The target is an antibiotic biosynthesis monooxygenase from Bacteroidota, and the binder is a nanobody (VHH). The site lies where the target's helices meet its beta strands and an adjoining loop.

Target sequence: MHIYITAIIKSKPVHQEEVYSVLQNMVRETRKEQACLLYDLHQDLKDKNQFIFYEIWENEEGLYLHNQQNYIKEFGYIVSEKLQETPQIYLTRKMPYN

Starting nanobody: EVQLVESGGGVVQPGGSLRLSCAASGFTFKYYVMEWVRQAPGKGPEWVSSIGADIGTKLYADSVKGRFTISRDNSKNTLYLQMNSLRPEDTALYYCARGIASALGLIGGDFDYSSQGTLVTVSS

Numbering runs sequentially along each chain, without an antibody scheme. Every structure here, and every gain or loss, is a computed estimate rather than a measurement. Each candidate is made from and compared with the reference, the best design so far. Initially that is the starting nanobody, which cannot be placed on the target with confidence.

The first candidate is Y31N+D54N, at two binder positions with no assignable contacts in the starting design. It scores below the reference. Its placement is also uncertain, so the structures offer no explanation.

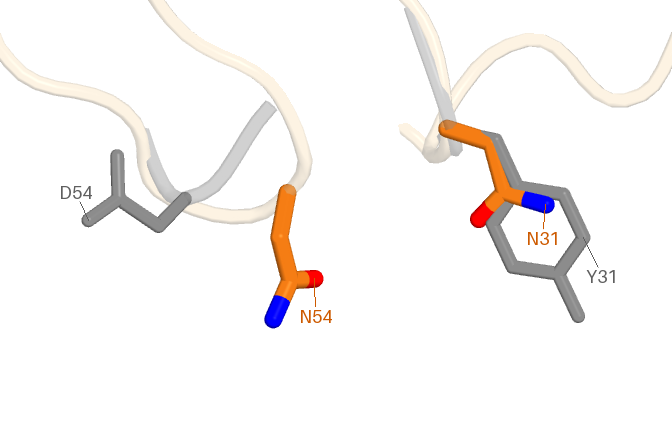
Y31N+D54N, with the old binder overlaid on the new pose, old side chains gray and new ones orange; target residues, blue in other close-ups, are too distant to be drawn. Only one of the repeated predictions is pictured each time, with dashes for its possible hydrogen bonds; the description keeps to bonds found in a majority of the models.

A101L+A103N enlarges two alanines in the binder's CDR3 loop, neither with a defined partner. The calculation strongly favors the pair, which becomes the reference. The nanobody now has a clear pose: L101 rests against target E60, L63 and L91, while N103 meets target I5, hydrogen-bonds to target E55 and makes a backbone hydrogen bond to target H66. Either mutation could be anchoring the loop.

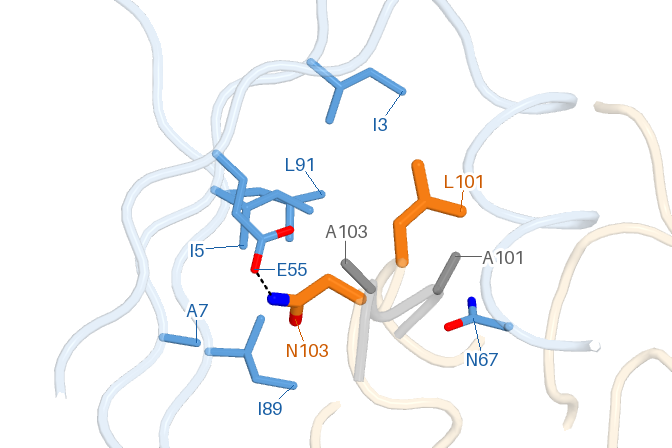
A101L+A103N among target residues including I5, E55 and L91.

Y31N alone replaces a tyrosine that lies against target E60, E61 and Y64. The modelled interaction gets much weaker, and the pose becomes uncertain. Asparagine probably cannot cover this helical surface as the broad ring does.

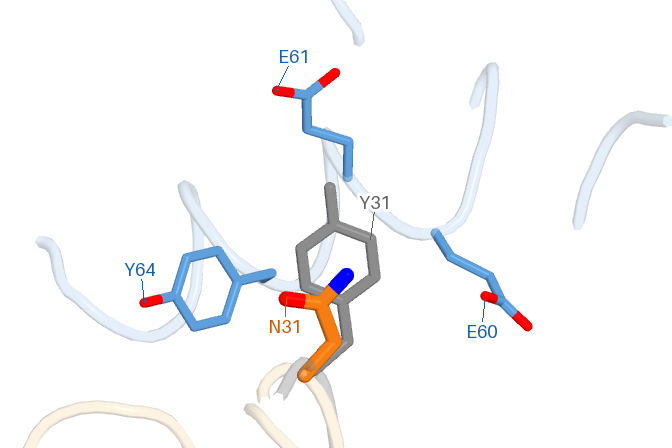
Y31N overlaid on the earlier pose, beside target E60, E61 and Y64.

L101R+S102A changes the leucine touching target E60, L63 and L91, and a serine with a backbone hydrogen bond to target N67. This candidate is heavily disfavored and has no reliable placement. Alanine could in principle keep a backbone bond, so I suspect the charged arginine in a partly hydrophobic spot, though the two effects are not separated.

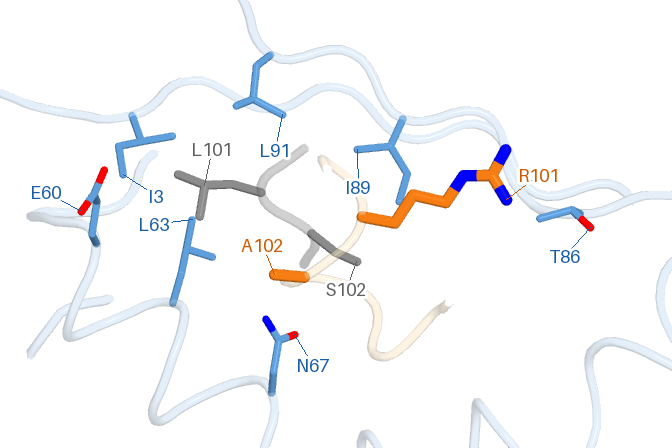
L101R+S102A overlaid on the earlier pose, near target E60, L63, N67 and L91.

N103K puts lysine where asparagine contacts target I5, E55 and H66. It is predicted to be deleterious. The lysine forms no salt bridge with target E55 and only grazes target N67 and I72. Binder G105 also loses its backbone bond to target N67, and binder L106 its contact with target P87. The long, charged side chain probably does not fit, displacing the loop.

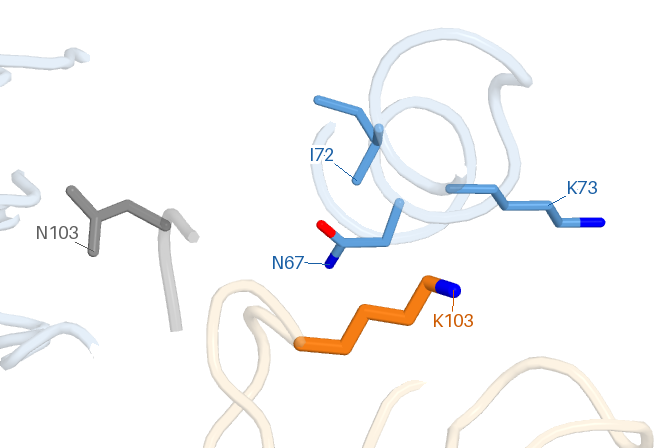
N103K with target N67, I72 and K73, the old binder overlaid on the new pose.

K30W+A53M alters two neighbors of target Y64, which the lysine brushes and the alanine sits against. The result scores far below the reference, and its position on the target is unresolved. Crowding around that tyrosine is plausible, from either larger side chain.

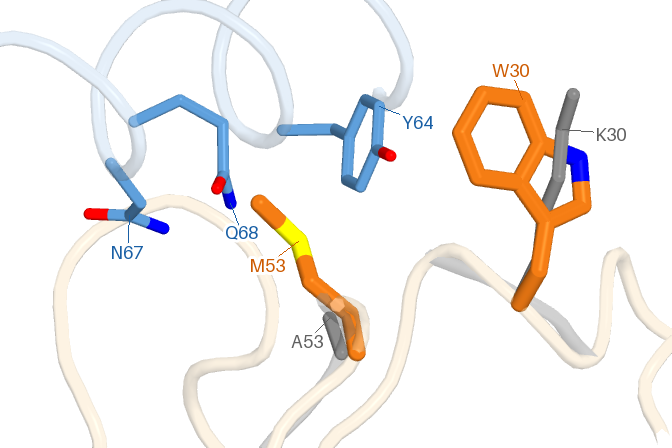
K30W+A53M overlaid on the earlier pose, beside target Y64, N67 and Q68.

In T28Y, the outgoing threonine has only a glancing contact with target E60. The calculation strongly disfavors the mutation, and no dependable pose remains. So light a contact does not explain so large a loss, although the ring may be too bulky here.

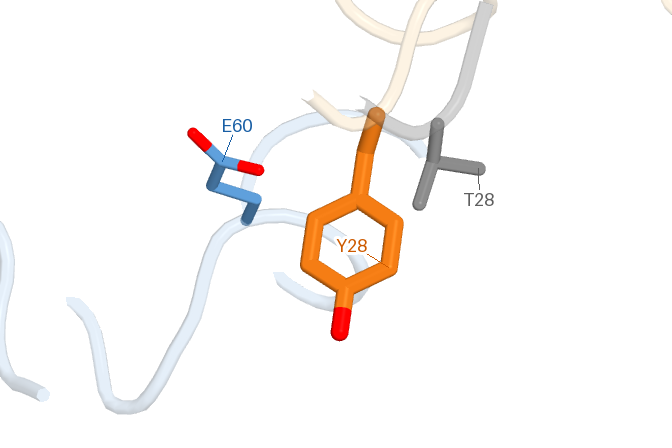
T28Y beside target E60.

T28M+Y32F changes the same threonine along with a tyrosine that leans on target E60 and hydrogen-bonds to it. The modelled interaction weakens sharply, leaving the placement in doubt. Phenylalanine lacks the hydroxyl that presumably makes this bond, but the mutation at 28 could also be responsible.

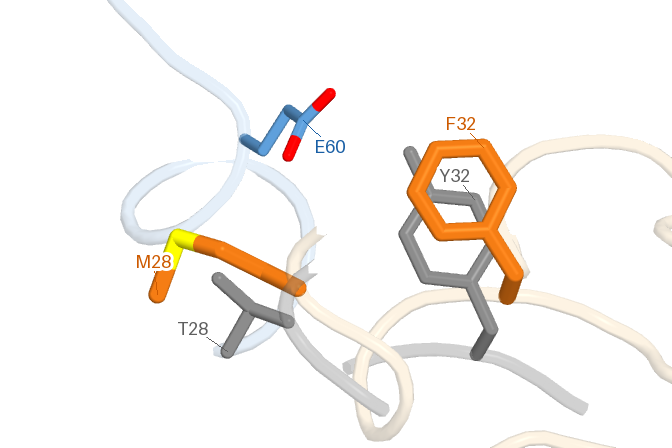
T28M+Y32F beside target E60.

S102F swaps the serine with the backbone bond to target N67 for an aromatic residue. It scores below the reference. F102 reaches target I89, but neighboring binder N103 loses its packing with target I5 and E55 and its backbone bond to target H66. The ring seems to be accommodated at the expense of the loop's seating.

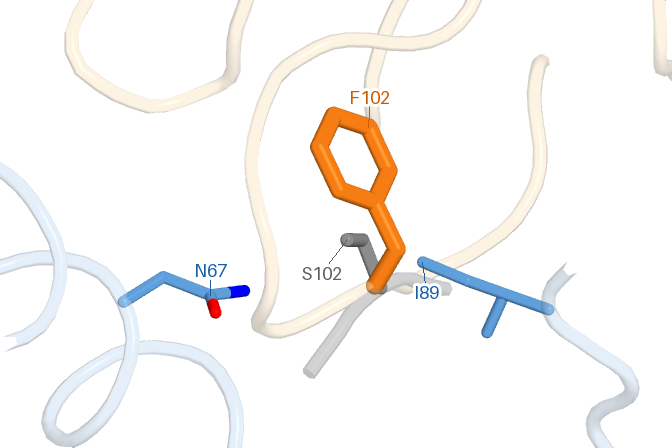
S102F with target N67 and I89.

Y31R+G105T replaces the ring covering target E60, E61 and Y64, and a glycine with a backbone bond to target N67. The pair is predicted to be highly deleterious, with no trustworthy pose. Nearby glutamates might seem to invite arginine, but losing the ring, restricting the glycine's backbone, or both may outweigh any attraction.

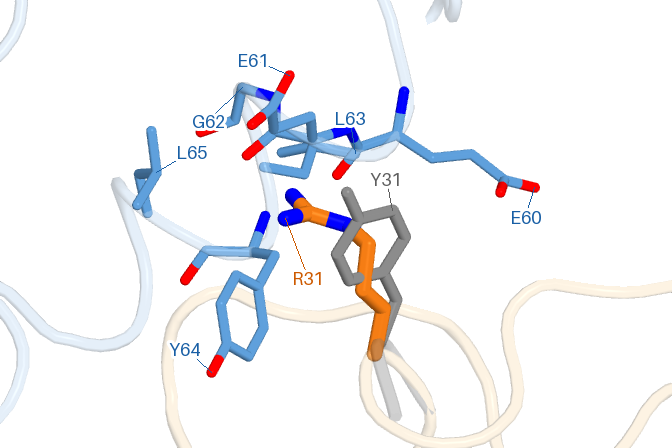
Y31R overlaid on the earlier pose, along target E60 to L65.

K30R+N103A changes the lysine skimming target Y64 and removes the asparagine that engages target I5, E55 and H66. The modelled interaction gets much stronger, and this becomes the reference. R30 still only skims target Y64, but binder D54 gains a hydrogen bond to that tyrosine. A103, the starting residue again, keeps the backbone bond to target H66 and nestles against target W57. A methyl group may suit this recess better than an amide that must shed water, though arginine's share is unknown.

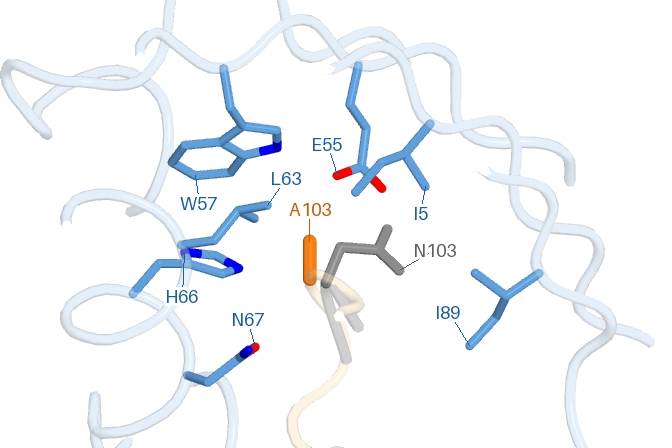
N103A among target residues including I5, E55, W57 and H66.

R30K+L104F restores lysine at the light contact with target Y64 and replaces a leucine that touches target I9, F75, P87 and I89, with a backbone bond to target N67. The calculation disfavors it. K30 remains peripheral, while F104 keeps the bond, leaves target P87 and adds target A7, M26, F53 and E55. The ring touches more of the pocket, perhaps with strain, but either mutation could account for the loss.

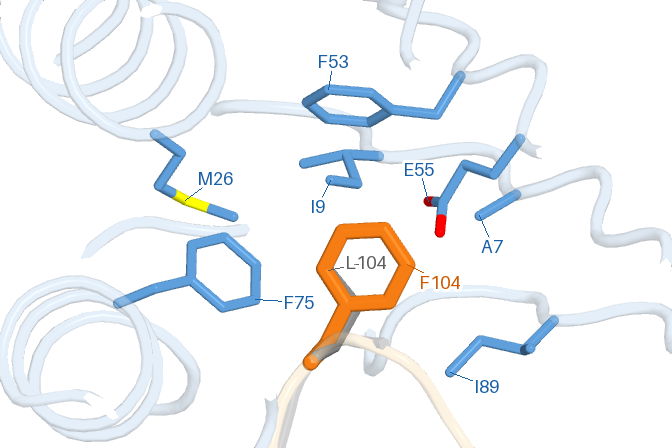
L104F among target residues including A7, M26, F53 and E55.

D110L replaces an aspartate that has no persistent partner on the target. It is predicted to be beneficial and is carried into the reference. L110 contacts target T86, binder I107 gains target V79 and P87, and binder A103 settles against target H66. In exchange, binder L104 loses its backbone bond to target N67, and binder L106 leaves target P87. Trading a charge for a nonpolar side chain probably helps CDR3 lie against this largely hydrophobic edge.

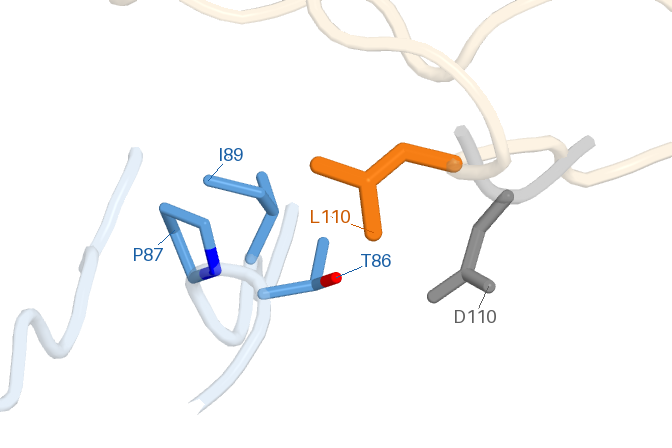
D110L beside target T86, P87 and I89.

L104F now comes alone, changing the leucine held among target I9, F75, P87 and I89. It scores below the reference. The ring again reaches target A7, M26 and F53, and binder positions 103 and 104 gain backbone bonds to target N67. However, binder S102 loses target N67 and I89, and binder A103 loses target W57. The larger residue apparently fills the pocket by shifting its neighbors.

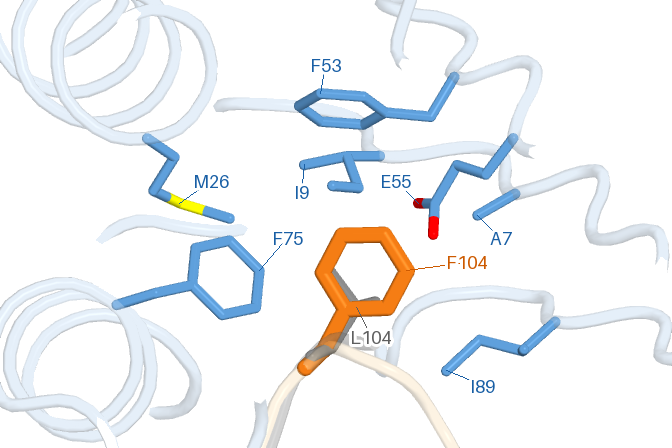
L104F with target residues including A7, I9, M26, F53 and F75.

A103R+L104F combines that pocket mutation with replacement of the alanine against target W57 and H66. The modelled interaction becomes far weaker. R103 merely brushes target N67 and I72, F104 has no lasting contact, and binder L101, G105 and I107 each lose an interaction, although binder T28 gains a hydrogen bond to target E60. Like lysine earlier, arginine seems to keep the loop out of its recess.

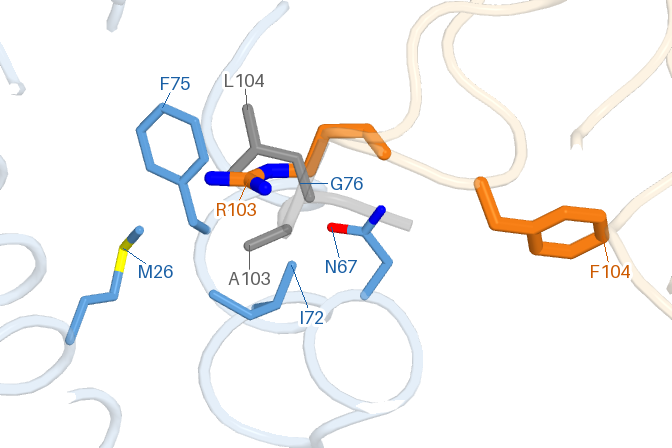
A103R+L104F near target M26, N67, I72 and F75, the old binder overlaid on the new pose.

Y31W+A103N enlarges the ring on target E60, E61 and Y64 and exchanges the alanine touching target W57 and H66. It is strongly disfavored by the calculation. W31 keeps the same partners, N103 recovers target I5 and E55, and binder R30 hydrogen-bonds to target Y64. Packing is lost between binder Y32 and target E60, and between binder I107 and target V79. That suggests a poorer fit, but hardly explains the size of the drop or identifies the mutation responsible.

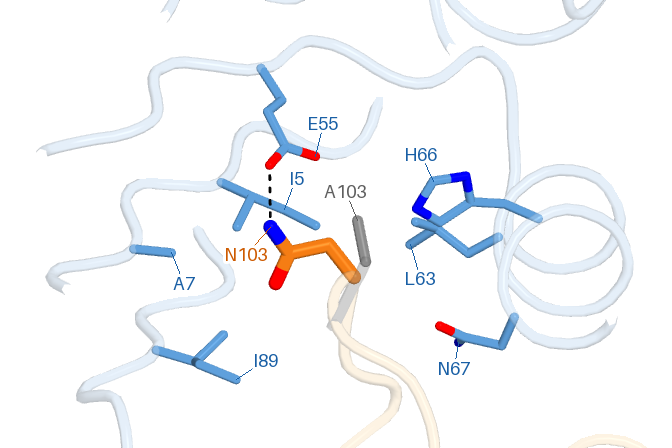
A103N among target residues including I5, E55, H66 and N67.

L101F places a ring where leucine meets target E60 and L63. The modelled interaction gets weaker. F101 keeps both partners and adds target Y64, and binder L104 regains its backbone bond to target N67. Meanwhile binder Y32 and A103 lose their packing against target E60 and H66, respectively. Extra bulk again appears to unsettle nearby contacts.

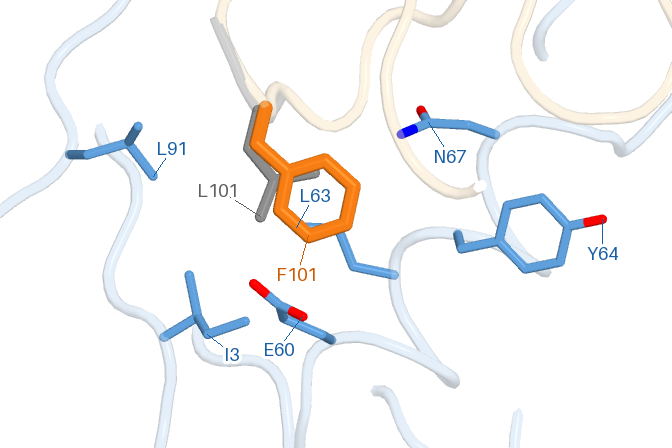
L101F with target residues including E60, L63 and Y64.

The best design of the series is therefore the starting nanobody with K30R+A101L+D110L. It scores far above the start, and its interface is predicted with confidence.

Final nanobody: EVQLVESGGGVVQPGGSLRLSCAASGFTFRYYVMEWVRQAPGKGPEWVSSIGADIGTKLYADSVKGRFTISRDNSKNTLYLQMNSLRPEDTALYYCARGILSALGLIGGLFDYSSQGTLVTVSS

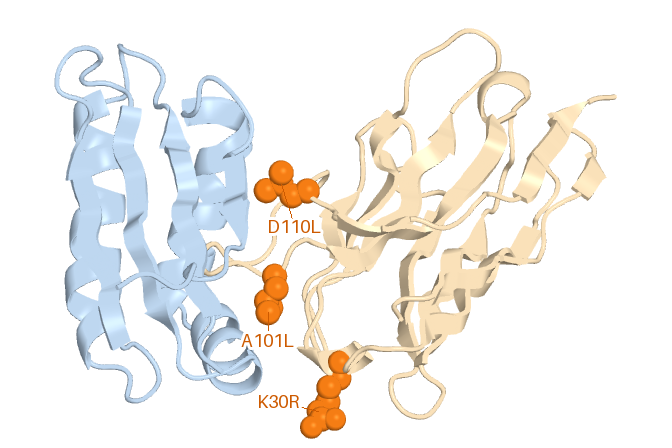
The final complex, with the target pale blue, the binder pale orange and the K30R+A101L+D110L side chains as orange spheres.

Against this target, the predictions favor a mostly nonpolar CDR3 with closely matched side-chain sizes. Leucine is preferred to phenylalanine both at binder 101, against target E60 and L63, and at binder 104, among target I9, F75, P87 and I89. Binder I100 and I107 extend the hydrophobic surface to target I89, V79 and P87, and leucine is preferred to aspartate at binder 110, beside target T86. Between them, the small binder residues S102, A103 and G105 make backbone hydrogen bonds to target H66 and N67.

On the helical side, the predictions favor keeping binder Y31 across target E60, E61 and Y64, binder Y32 hydrogen-bonded to target E60, and binder A53 and D54 against target Y64. Of these, only Y31 is tested alone, and the retained binder R30 is likewise never isolated. The changes to avoid in the binder are long cationic side chains at 103, aromatic bulk at 28, 101, 102 or 104, and loss of the tyrosine at 31. A larger residue that reaches more of the target tends to be disfavored when its neighbors lose their own contacts.